The target is large ribosomal subunit protein bL17 from Wolbachia sp. subsp. Brugia malayi.

Target sequence: MKHKIKKRKLSRCTEHRLSMLKNLSISLINHEQIITTLPKAKELRPYVEKFITIAKNKNTLHGRRLLLSRLHNNKLVVDKLLNVLASRYQGCKGGYSRVMKFSTRKGDCASMAVIELVNRDVTAKGKVCDKNKEKNEVATKS

Starting antibody Fv, numbered sequentially along each chain: VH: QVQLVQSGAEVKKPGASVKVSCKAFGYTFTSHAIHWVRQAPGQGLEWVGWIIPEEDITNYAQKFQGRVTMTRDTSISTAYMELSRLRSDDTAVYYCARARGYFSPFDIWGQGTMVTVSS VL: DIQMTQSPSSVSASVGDRVTIACRASESISNYLNWYQQRPGKAPQLLIYAASRLQSGVPSRFSGSGSGTDFTLTINSLQPEDFATYYCQQDWSLPLTFGGGTKLEIK

Predicted complex (target, then binder):
């Protein structure tokens, strides 16, 4: 039955796509700037902005639970959303990220893009949310 | 000590090419983009282009497209800018600069390389 | 391309003066605006990033403000070492573009 086979394939493709978007969202929230392919960046942008909107509007225990369930229970990422990003974008309605397309001289490379948070913390290069580590990096950055 | 050290001054004739090197010290070379910025004598700053060393991804200002090539050698932490078909209005100091990320501010600059194009 | 317009192109001031330099973008760039200082014969140095954030090691007499299209660099109580050329630069989109510069000269 074509109908049954197509239904199952579409469901599995949707699950893989959602897992990819969750992983990219975690990376973007942690680093605040990442490189990926242009199609992935365009799809990620509305997806990750939804989490920022949730963090702004539902900065409560219920909102924390919702974000944890959608982000692989990643406590560090969810705490950053609620404690840092929600206040950073409190005066904004959308537009928390930007995508910038670029190309290479190598003709065989896929279209690439940078996606980053607007007003990003330029020191967020792979930092774990560790107060002692964060202090040391801020103190020694020049 | 974090620094960028560029190759020495060059004098070229019109139509020639020049290749300027930029060696990085004191940081992980592949973790930061390298930009090239030039300054003609008595003039302002002009962005030429950039390279992301880890990905070997480049982008050039349209003015230089087809004449500039940016490369790197990650084994010696060195970026290169080659400008071909030189004209007298290419006479400038050429800087390499480290971005904190890809488009973030230029927090470390090389000392500059004077390229003089004259007959 | 985003054009960056600086004013004034030059200014004369005395040690101890307060100086303000303006920068305008041809379209909104949020806070993606950097300020650089270039002393004669030297490479530029980063002063301010993200419109208002002071680079490590830069004296607190420097400050930046603005967002969108209009930005200012302010130098409180000028020191002899502050006589230089100042450039704004947007990093909102490629190509990256600089203002024309503001030369700050001793009176």
């Amino acid at each position: 039955m074509k109908h049954k086979i197509k239904k199952r394939k579409l469901s599995r493709c949707t699950e893989h796509r959602l897992s990819m978007l969750k992983n990219l969202s975690i990376s973007l929230i942690n680093h605040e700037q990442i490189i990926t392919t242009l199609p992935k960046a365009k799809e990620l942008r509305p997806y990750v902005e939804k989490f920022i909107t949730i963090a702004k509007n539902k900065n409560t225990l219920h909102g924390r639970r919702l974000l944890l369930s959608r982000l692989h229970n990643n406590k560090l990422v969810v705490d950053k959303l609620l404690n840092v990003l929600a206040s950073r974008y409190q005066g904004c309605k959308g537009g928390y990220s930007r995508v910038m397309k670029f190309s290479t001289r190598k003709g065989d490379c896929a279209s690439m893009a940078v996606i980053e948070l607007v007003n990003r913390d330029v020191t967020a290069k792979g930092k774990v949310c560790d107060k002692n580590k964060e202090k040391n990096e801020v103190a020694t950055k020049s | 000590q974090v620094q960028l050290v560029q190759s020495g001054a060059e004098v070229k004739k019109p139509g020639a090419s020049v290749k300027v090197s930029c060696k990085a010290f004191g940081y992980t070379f592949t973790s930061h983009a390298i930009h090239w910025v030039r300054q003609a004598p008595g003039q302002g700053l002009e962005w030429v282009g950039w390279i992301i060393p880890e990905e070997d991804i480049t982008n050039y200002a349209q003015k230089f497209q087809g004449r500039v090539t940016m490369t790197r050698d990650t084994s010696i932490s060195t970026a290169y800018m080659e400008l071909s078909r030189l004209r007298s209005d290419d006479t400038a100091v050429y800087y390499c600069a480290r971005a904190r990320g890809y488009f973030s501010p230029f927090d470390i600059w090389g000392q500059g390389t004077m390229v003089t194009v004259s007959s | 391309d985003i054009q960056m317009t600086q004013s004034p192109s030059s200014v004369s001031a005395s040690v101890g003066d307060r100086v303000t330099i303006a920068c305008r973008a041809s379209e909104s760039i949020s806070n993606y605006l950097n300020w650089y200082q270039q002393r004669p014969g030297k490479a530029p140095q980063l002063l301010i990033y993200a419109a208002s954030r002071l680079q490590s090691g830069v004296p607190s007499r420097f400050s930046g403000s603005g967002s969108g299209t209009d930005f200012t660099l302010t130098i409180n109580s000028l020191q002899p070492e502050d006589f230089a050329t100042y450039y704004c630069q947007q990093d909102w989109s490629l190509p990256l573009t600089f203002g024309g510069g503001t030369k700050l000269e001793i009176k």

All structures and binding effects described here are computed, not measured.

## Mutant 1

What does VH I57S+R100W+F103K do to the starting design, whose position on the target is too uncertain to assign contacts? It ranks worse and is dropped. Its position is also uncertain, and none of the three mutations can be blamed alone.

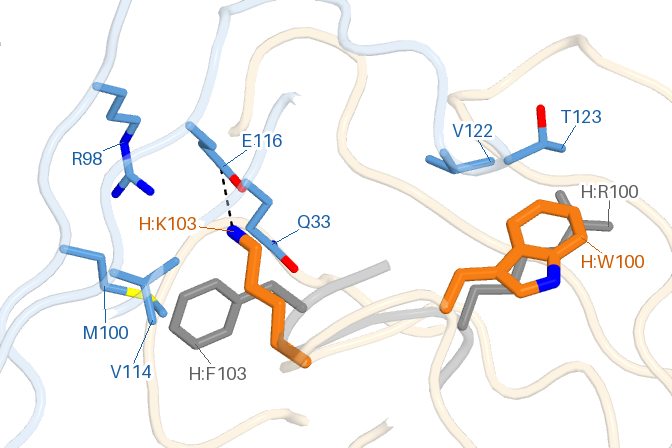
VH F103K and R100W with target M100, V114 and V122; old side chains are gray, new ones orange and target residues blue. In every panel, a dashed line is a polar contact in that particular model; the discussion ignores those that don't recur across predictions.

## Mutant 2

How does VH R100K+Y102S fare, at two CDR-H3 residues with no known partners? The predicted effect is negative. The pair keeps a positive charge and removes an aromatic ring, but no dependable structure shows which change matters.

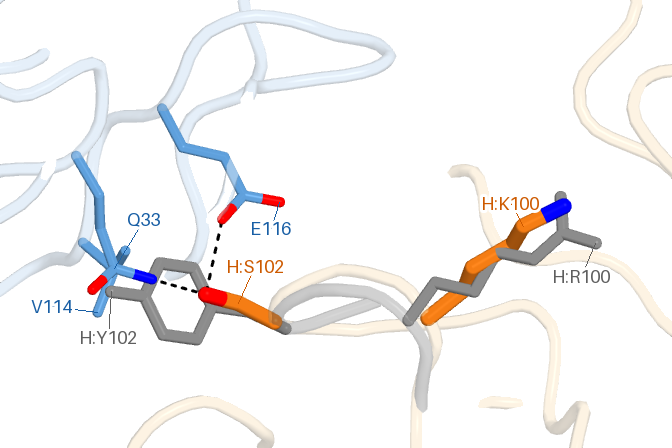
VH Y102S and R100K with target Q33, V114 and E116, the old binder overlaid on the new pose.

## Mutant 3

What about VL Y32M+D91T, at unplaced residues in CDR-L1 and CDR-L3? Removing this ring and negative charge is predicted to weaken binding. The mutant offers no reliable contacts to explain why.

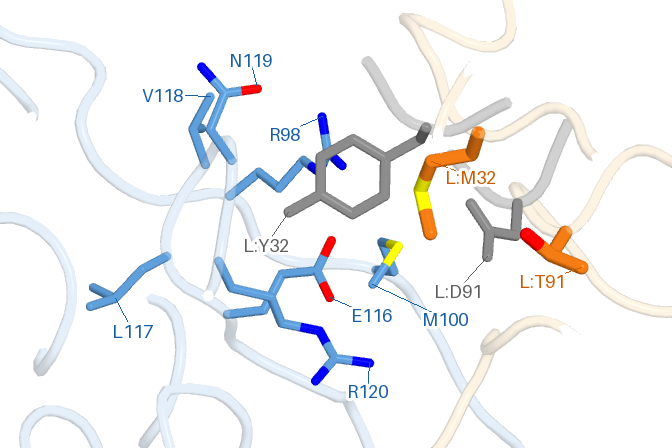
VL Y32M and D91T with target R98, E116, N119 and R120.

## Mutant 4

What follows from VH F103R + VL S93M, which alters both third loops where contacts are undefined? The mutant is inferior by the score, and its placement stays unresolved. Trading a hydrophobic ring for a charge may be costly, as it may be with VH F103K.

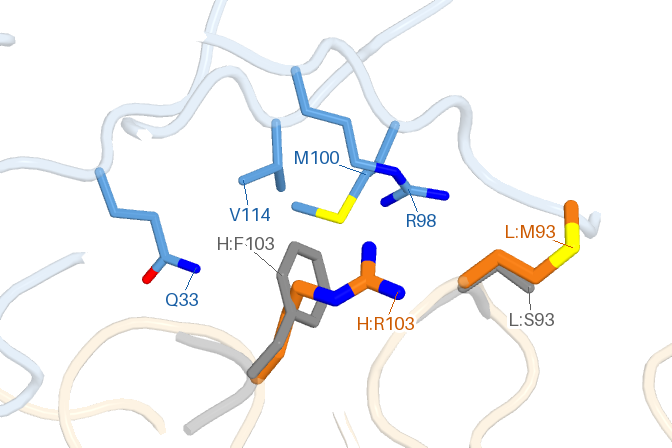
VH F103R and VL S93M with target R98, M100 and V114, the old binder overlaid on the new pose.

## Mutant 5

How does VH Y102R+F103Y compare, changing two neighboring aromatics whose partners are unknown? It brings a predicted loss. Both positions become more polar, but without a trustworthy complex that is only a possible cause.

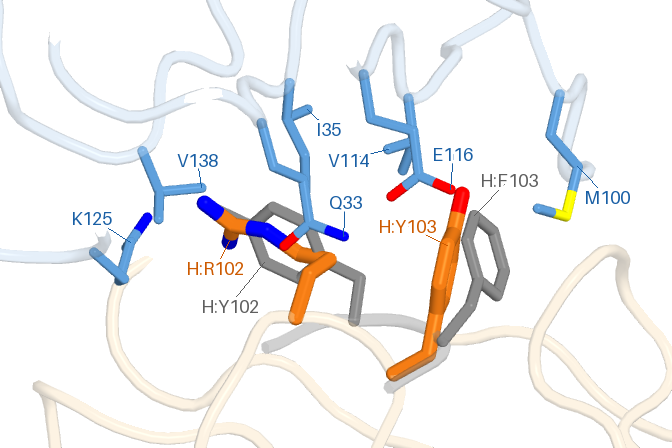
VH Y102R and F103Y with target Q33, I35, M100 and V114.

## Mutant 6

What happens when VL N31D+L94W adds an acid and a bulky ring at sites with no established contacts? The mutant probably ranks worse and is not kept. Its interface is too uncertain to suggest a reason.

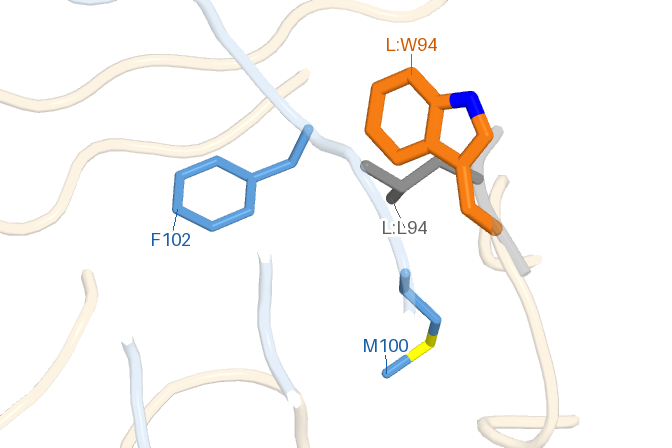
VL L94W with target M100 and F102.

## Mutant 7

Where does VH Y102V + VL S30H stand, again changing residues with unassigned partners? It is predicted to weaken binding, and no clear interface emerges. Every mutant so far lacking the VH Y102 ring has fallen behind, though always with a second mutation present.

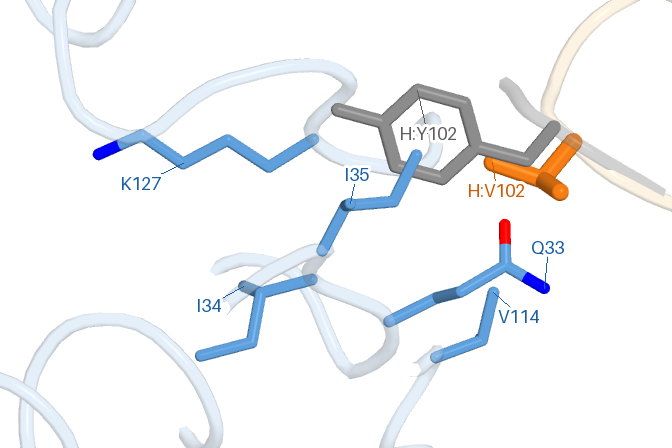
VH Y102V with target Q33, I34, I35 and K127.

## Mutant 8

What comes of VH I52D + VL S30G+W92R, in three loops not yet located on the target? The predicted effect is negative, and the pose remains doubtful. Replacing two hydrophobic side chains with charges may remove useful packing surface.

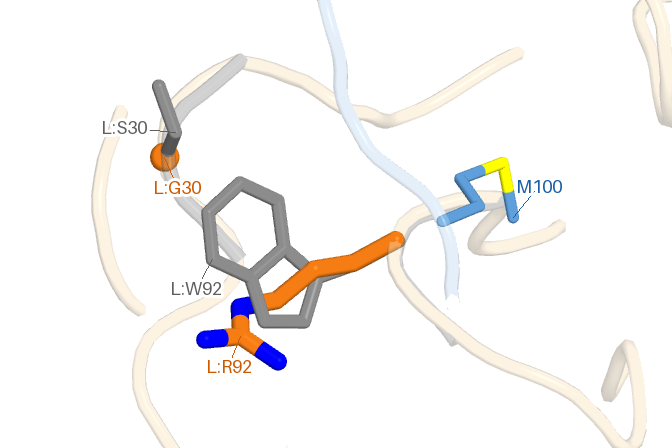
VL W92R and S30G with target M100, the old binder overlaid on the new pose.

## Mutant 9

How does VH I57F + VL N31H+D91E do, enlarging three side chains with undetermined contacts? It ranks about level with the start and is not adopted. With the complex still unresolved, the mutations could be neutral or could cancel out.

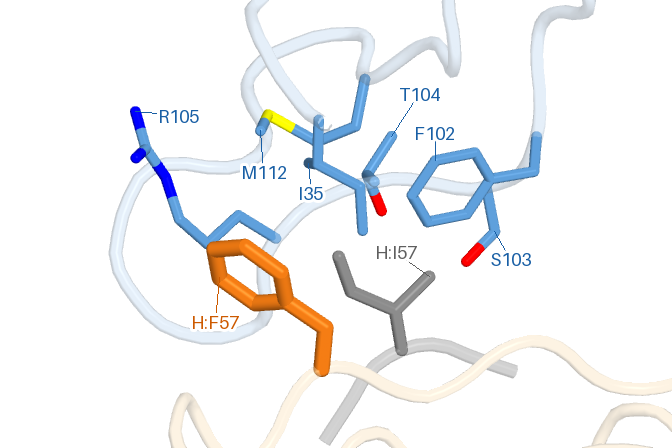
VH I57F with target I35, F102 and R105.

## Mutant 10

What does VL Y32M+S93L yield, with neither original residue reliably placed? The result is a predicted loss, with no dependable contacts to interpret. Both mutants containing VL Y32M rank worse, hinting that the tyrosine is useful. The start remains the best design so far.

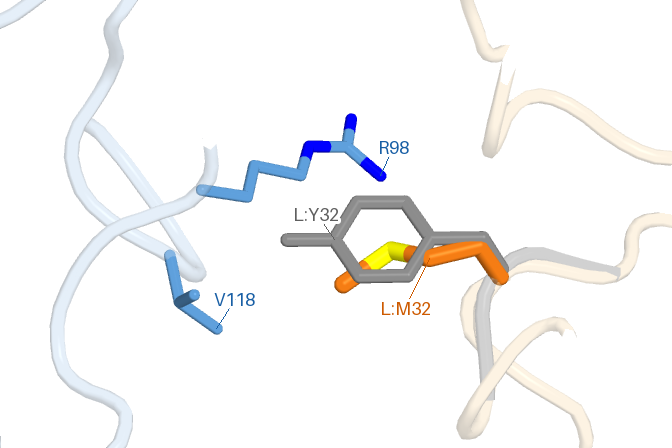
VL Y32M with target R98 and V118, the old binder overlaid on the new pose.

## Mutant 11

What happens with VH S31D+I52V, at CDR-H1 and CDR-H2 residues with no known partners? It ranks far better and becomes the best design so far.

The Fv now has a defined position. VH V52 grazes target I35, while VH D31 lies near target D130, a like charge that should repel it. These contacts do not explain so large a gain. The smaller valine may help its loop settle, but neither mutation is tested alone.

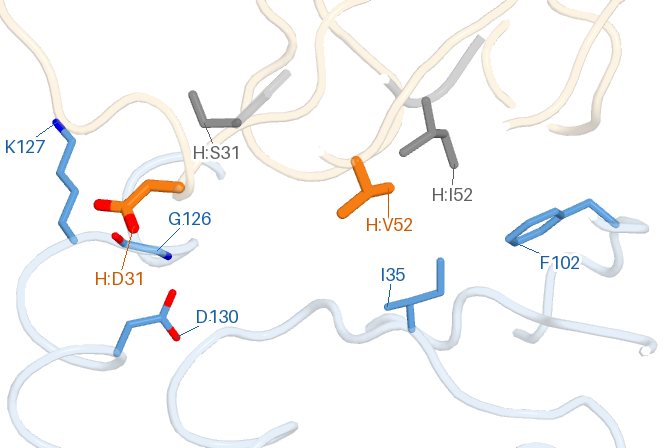
VH S31D and I52V with target I35, F102, K127 and D130.

## Mutant 12

VH E54 has no lasting target contact, and VH F103 rests against target M100 and V114. What does VH E54D+F103I do? It is predicted to strengthen binding, and both mutations are carried forward.

VH D54 still lacks a steady partner, and VH I103 meets the same two residues. A branched aliphatic side chain may fit this hydrophobic patch better than a ring, although the shorter acid could also contribute.

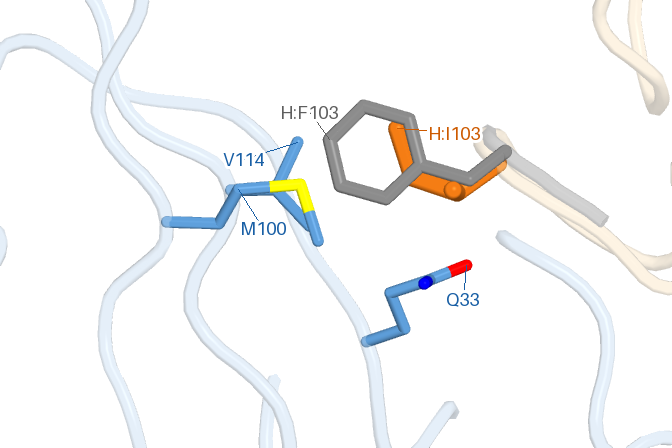
VH F103I with target Q33, M100 and V114.

## Mutant 13

VH I103 sits on target M100 and V114, while VL Y32 lies against target E116 and hydrogen-bonds to it. How does VH I103E + VL Y32I fare? The predicted loss is large, and neither mutation is kept.

The Fv can no longer be placed reliably. Glutamate would bring a charge onto a hydrophobic patch, and isoleucine lacks tyrosine's hydrogen-bonding hydroxyl. Either or both could be responsible.

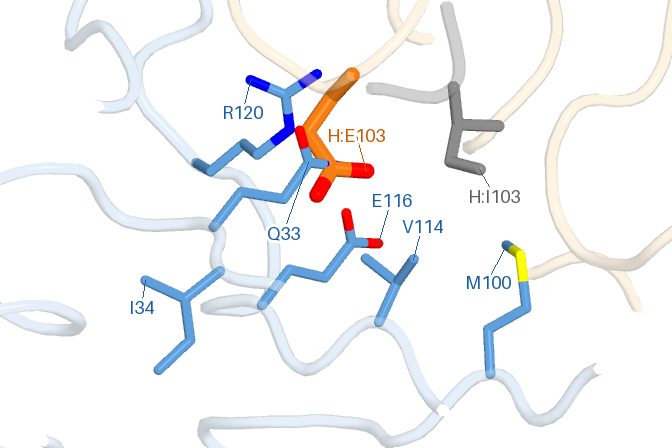
VH I103E with target M100, V114 and E116, the mutant overlaid on the earlier design's pose.

## Mutant 14

VH Y102 touches target Q33, I34 and I35, with a backbone hydrogen bond to Q33, and framework residue VL Y49 leans on target V122. What follows from VH Y102F + VL Y49N? Predicted binding is about unchanged, so both tyrosines stay.

VH F102 keeps the old contacts and adds target G126, K127 and V128. VH D31 gains a salt bridge to target K125, and VH E55 reaches target V128 and K131. However, VL N49 only brushes target V122, and VL Y32 loses its packing against target E116. The VH gains may offset the VL losses.

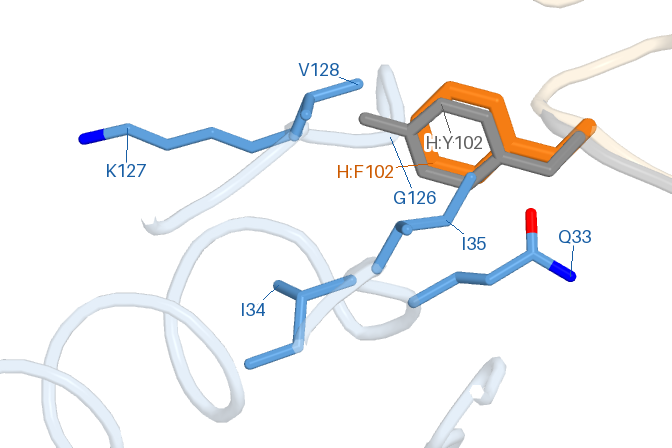
VH Y102F with target Q33, I35, G126, K127 and V128.

## Mutant 15

VH E55 has no steady partner, and VH T58 skims target F102, S103 and T104. VH R100 contacts target V122 and makes a backbone hydrogen bond to target R120. What comes of VH E55I+T58A+R100L? It is superior by the score and becomes the best design so far.

VH I55 packs against target V128 and K131, VH A58 forms a backbone hydrogen bond to target S103, and VH L100 preserves both of arginine's contacts. VH V52 settles against target I35 and F102, and VH D54 against target V128. Lost are the hydrogen bond from VH N59 to the target S103 backbone and the packing of VH Y102 on target I34 and VL Y32 on target E116.

Added hydrophobic contact may help, as may removing a positive charge near target R120, but the contributions cannot be separated.

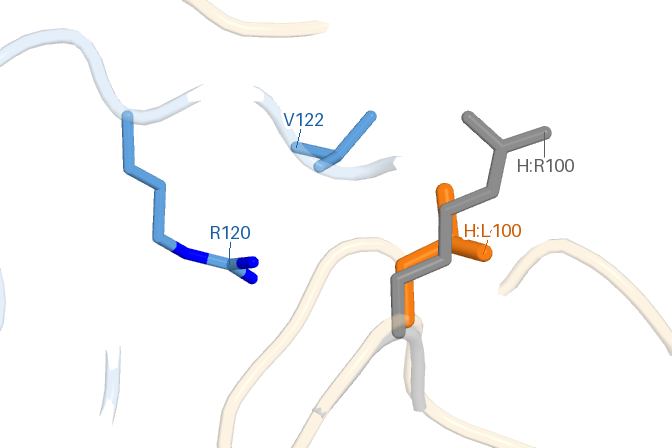
VH R100L with target R120 and V122, the old binder overlaid on the new pose.

## Mutant 16

VH D31 now forms a salt bridge with target K125, and VH I55 lies against target V128 and K131. Where does VH D31E+I55Y stand? The predicted effect is roughly neutral, and the mutations are not retained.

VH E31 only grazes target K125 and G126, while VH Y55 keeps target V128 but not K131. VH V52, D54 and I57 also lose some packing. In return, VH W50 meets target I35, VH Y60 meets target R105, and VH N59 regains its bond to target S103. These exchanges appear to balance.

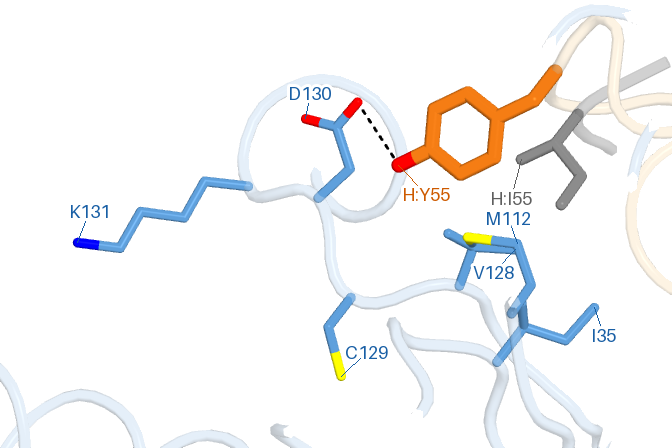
VH I55Y with target V128, D130 and K131.

## The resulting design

The overall best is mutant 15, which carries VH S31D+I52V+E54D+E55I+T58A+R100L+F103I with VL unchanged. It ranks far better than the start, and its interface is predicted with confidence.

Final sequence: VH: QVQLVQSGAEVKKPGASVKVSCKAFGYTFTDHAIHWVRQAPGQGLEWVGWIVPDIDIANYAQKFQGRVTMTRDTSISTAYMELSRLRSDDTAVYYCARALGYISPFDIWGQGTMVTVSS VL: DIQMTQSPSSVSASVGDRVTIACRASESISNYLNWYQQRPGKAPQLLIYAASRLQSGVPSRFSGSGSGTDFTLTINSLQPEDFATYYCQQDWSLPLTFGGGTKLEIK

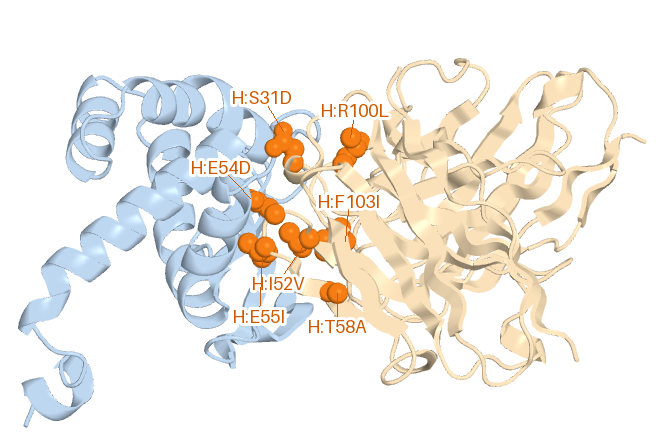
The whole final complex, with the target pale blue, the binder pale orange and side chains that differ from the start as orange spheres.

## What this target wants

The predictions favor hydrophobic packing on the target's strands, supported by hydrogen bonds. In CDR-H3, that means isoleucine at VH 103 against target M100 and V114, and an aromatic ring at VH 102 between target Q33, I35 and the G126 to V128 stretch. Leucine suits VH 100, covering target V122 while backbone hydrogen bonds from VH L100 and S104 hold target R120.

In CDR-H2, the favored design gathers VH W50, V52, I57 and N59 around target F102, with VH A58 bonding through its backbone to target S103. Hydrophobic VH I55 covers target V128. VH D31 and D54 pair with target K125 and K131 respectively, though the first of these salt bridges appears replaceable.

On VL, the predictions favor keeping Y32, which packs against target R98 and hydrogen-bonds to target E116. VL Y49, W92 and L94 add packing on target V122, R98 and M100 respectively.

The changes to avoid are a charge at VH 103, a nonaromatic residue at VH 102 and loss of VL Y32. Each appears only in mutants that rank worse, though always alongside other mutations.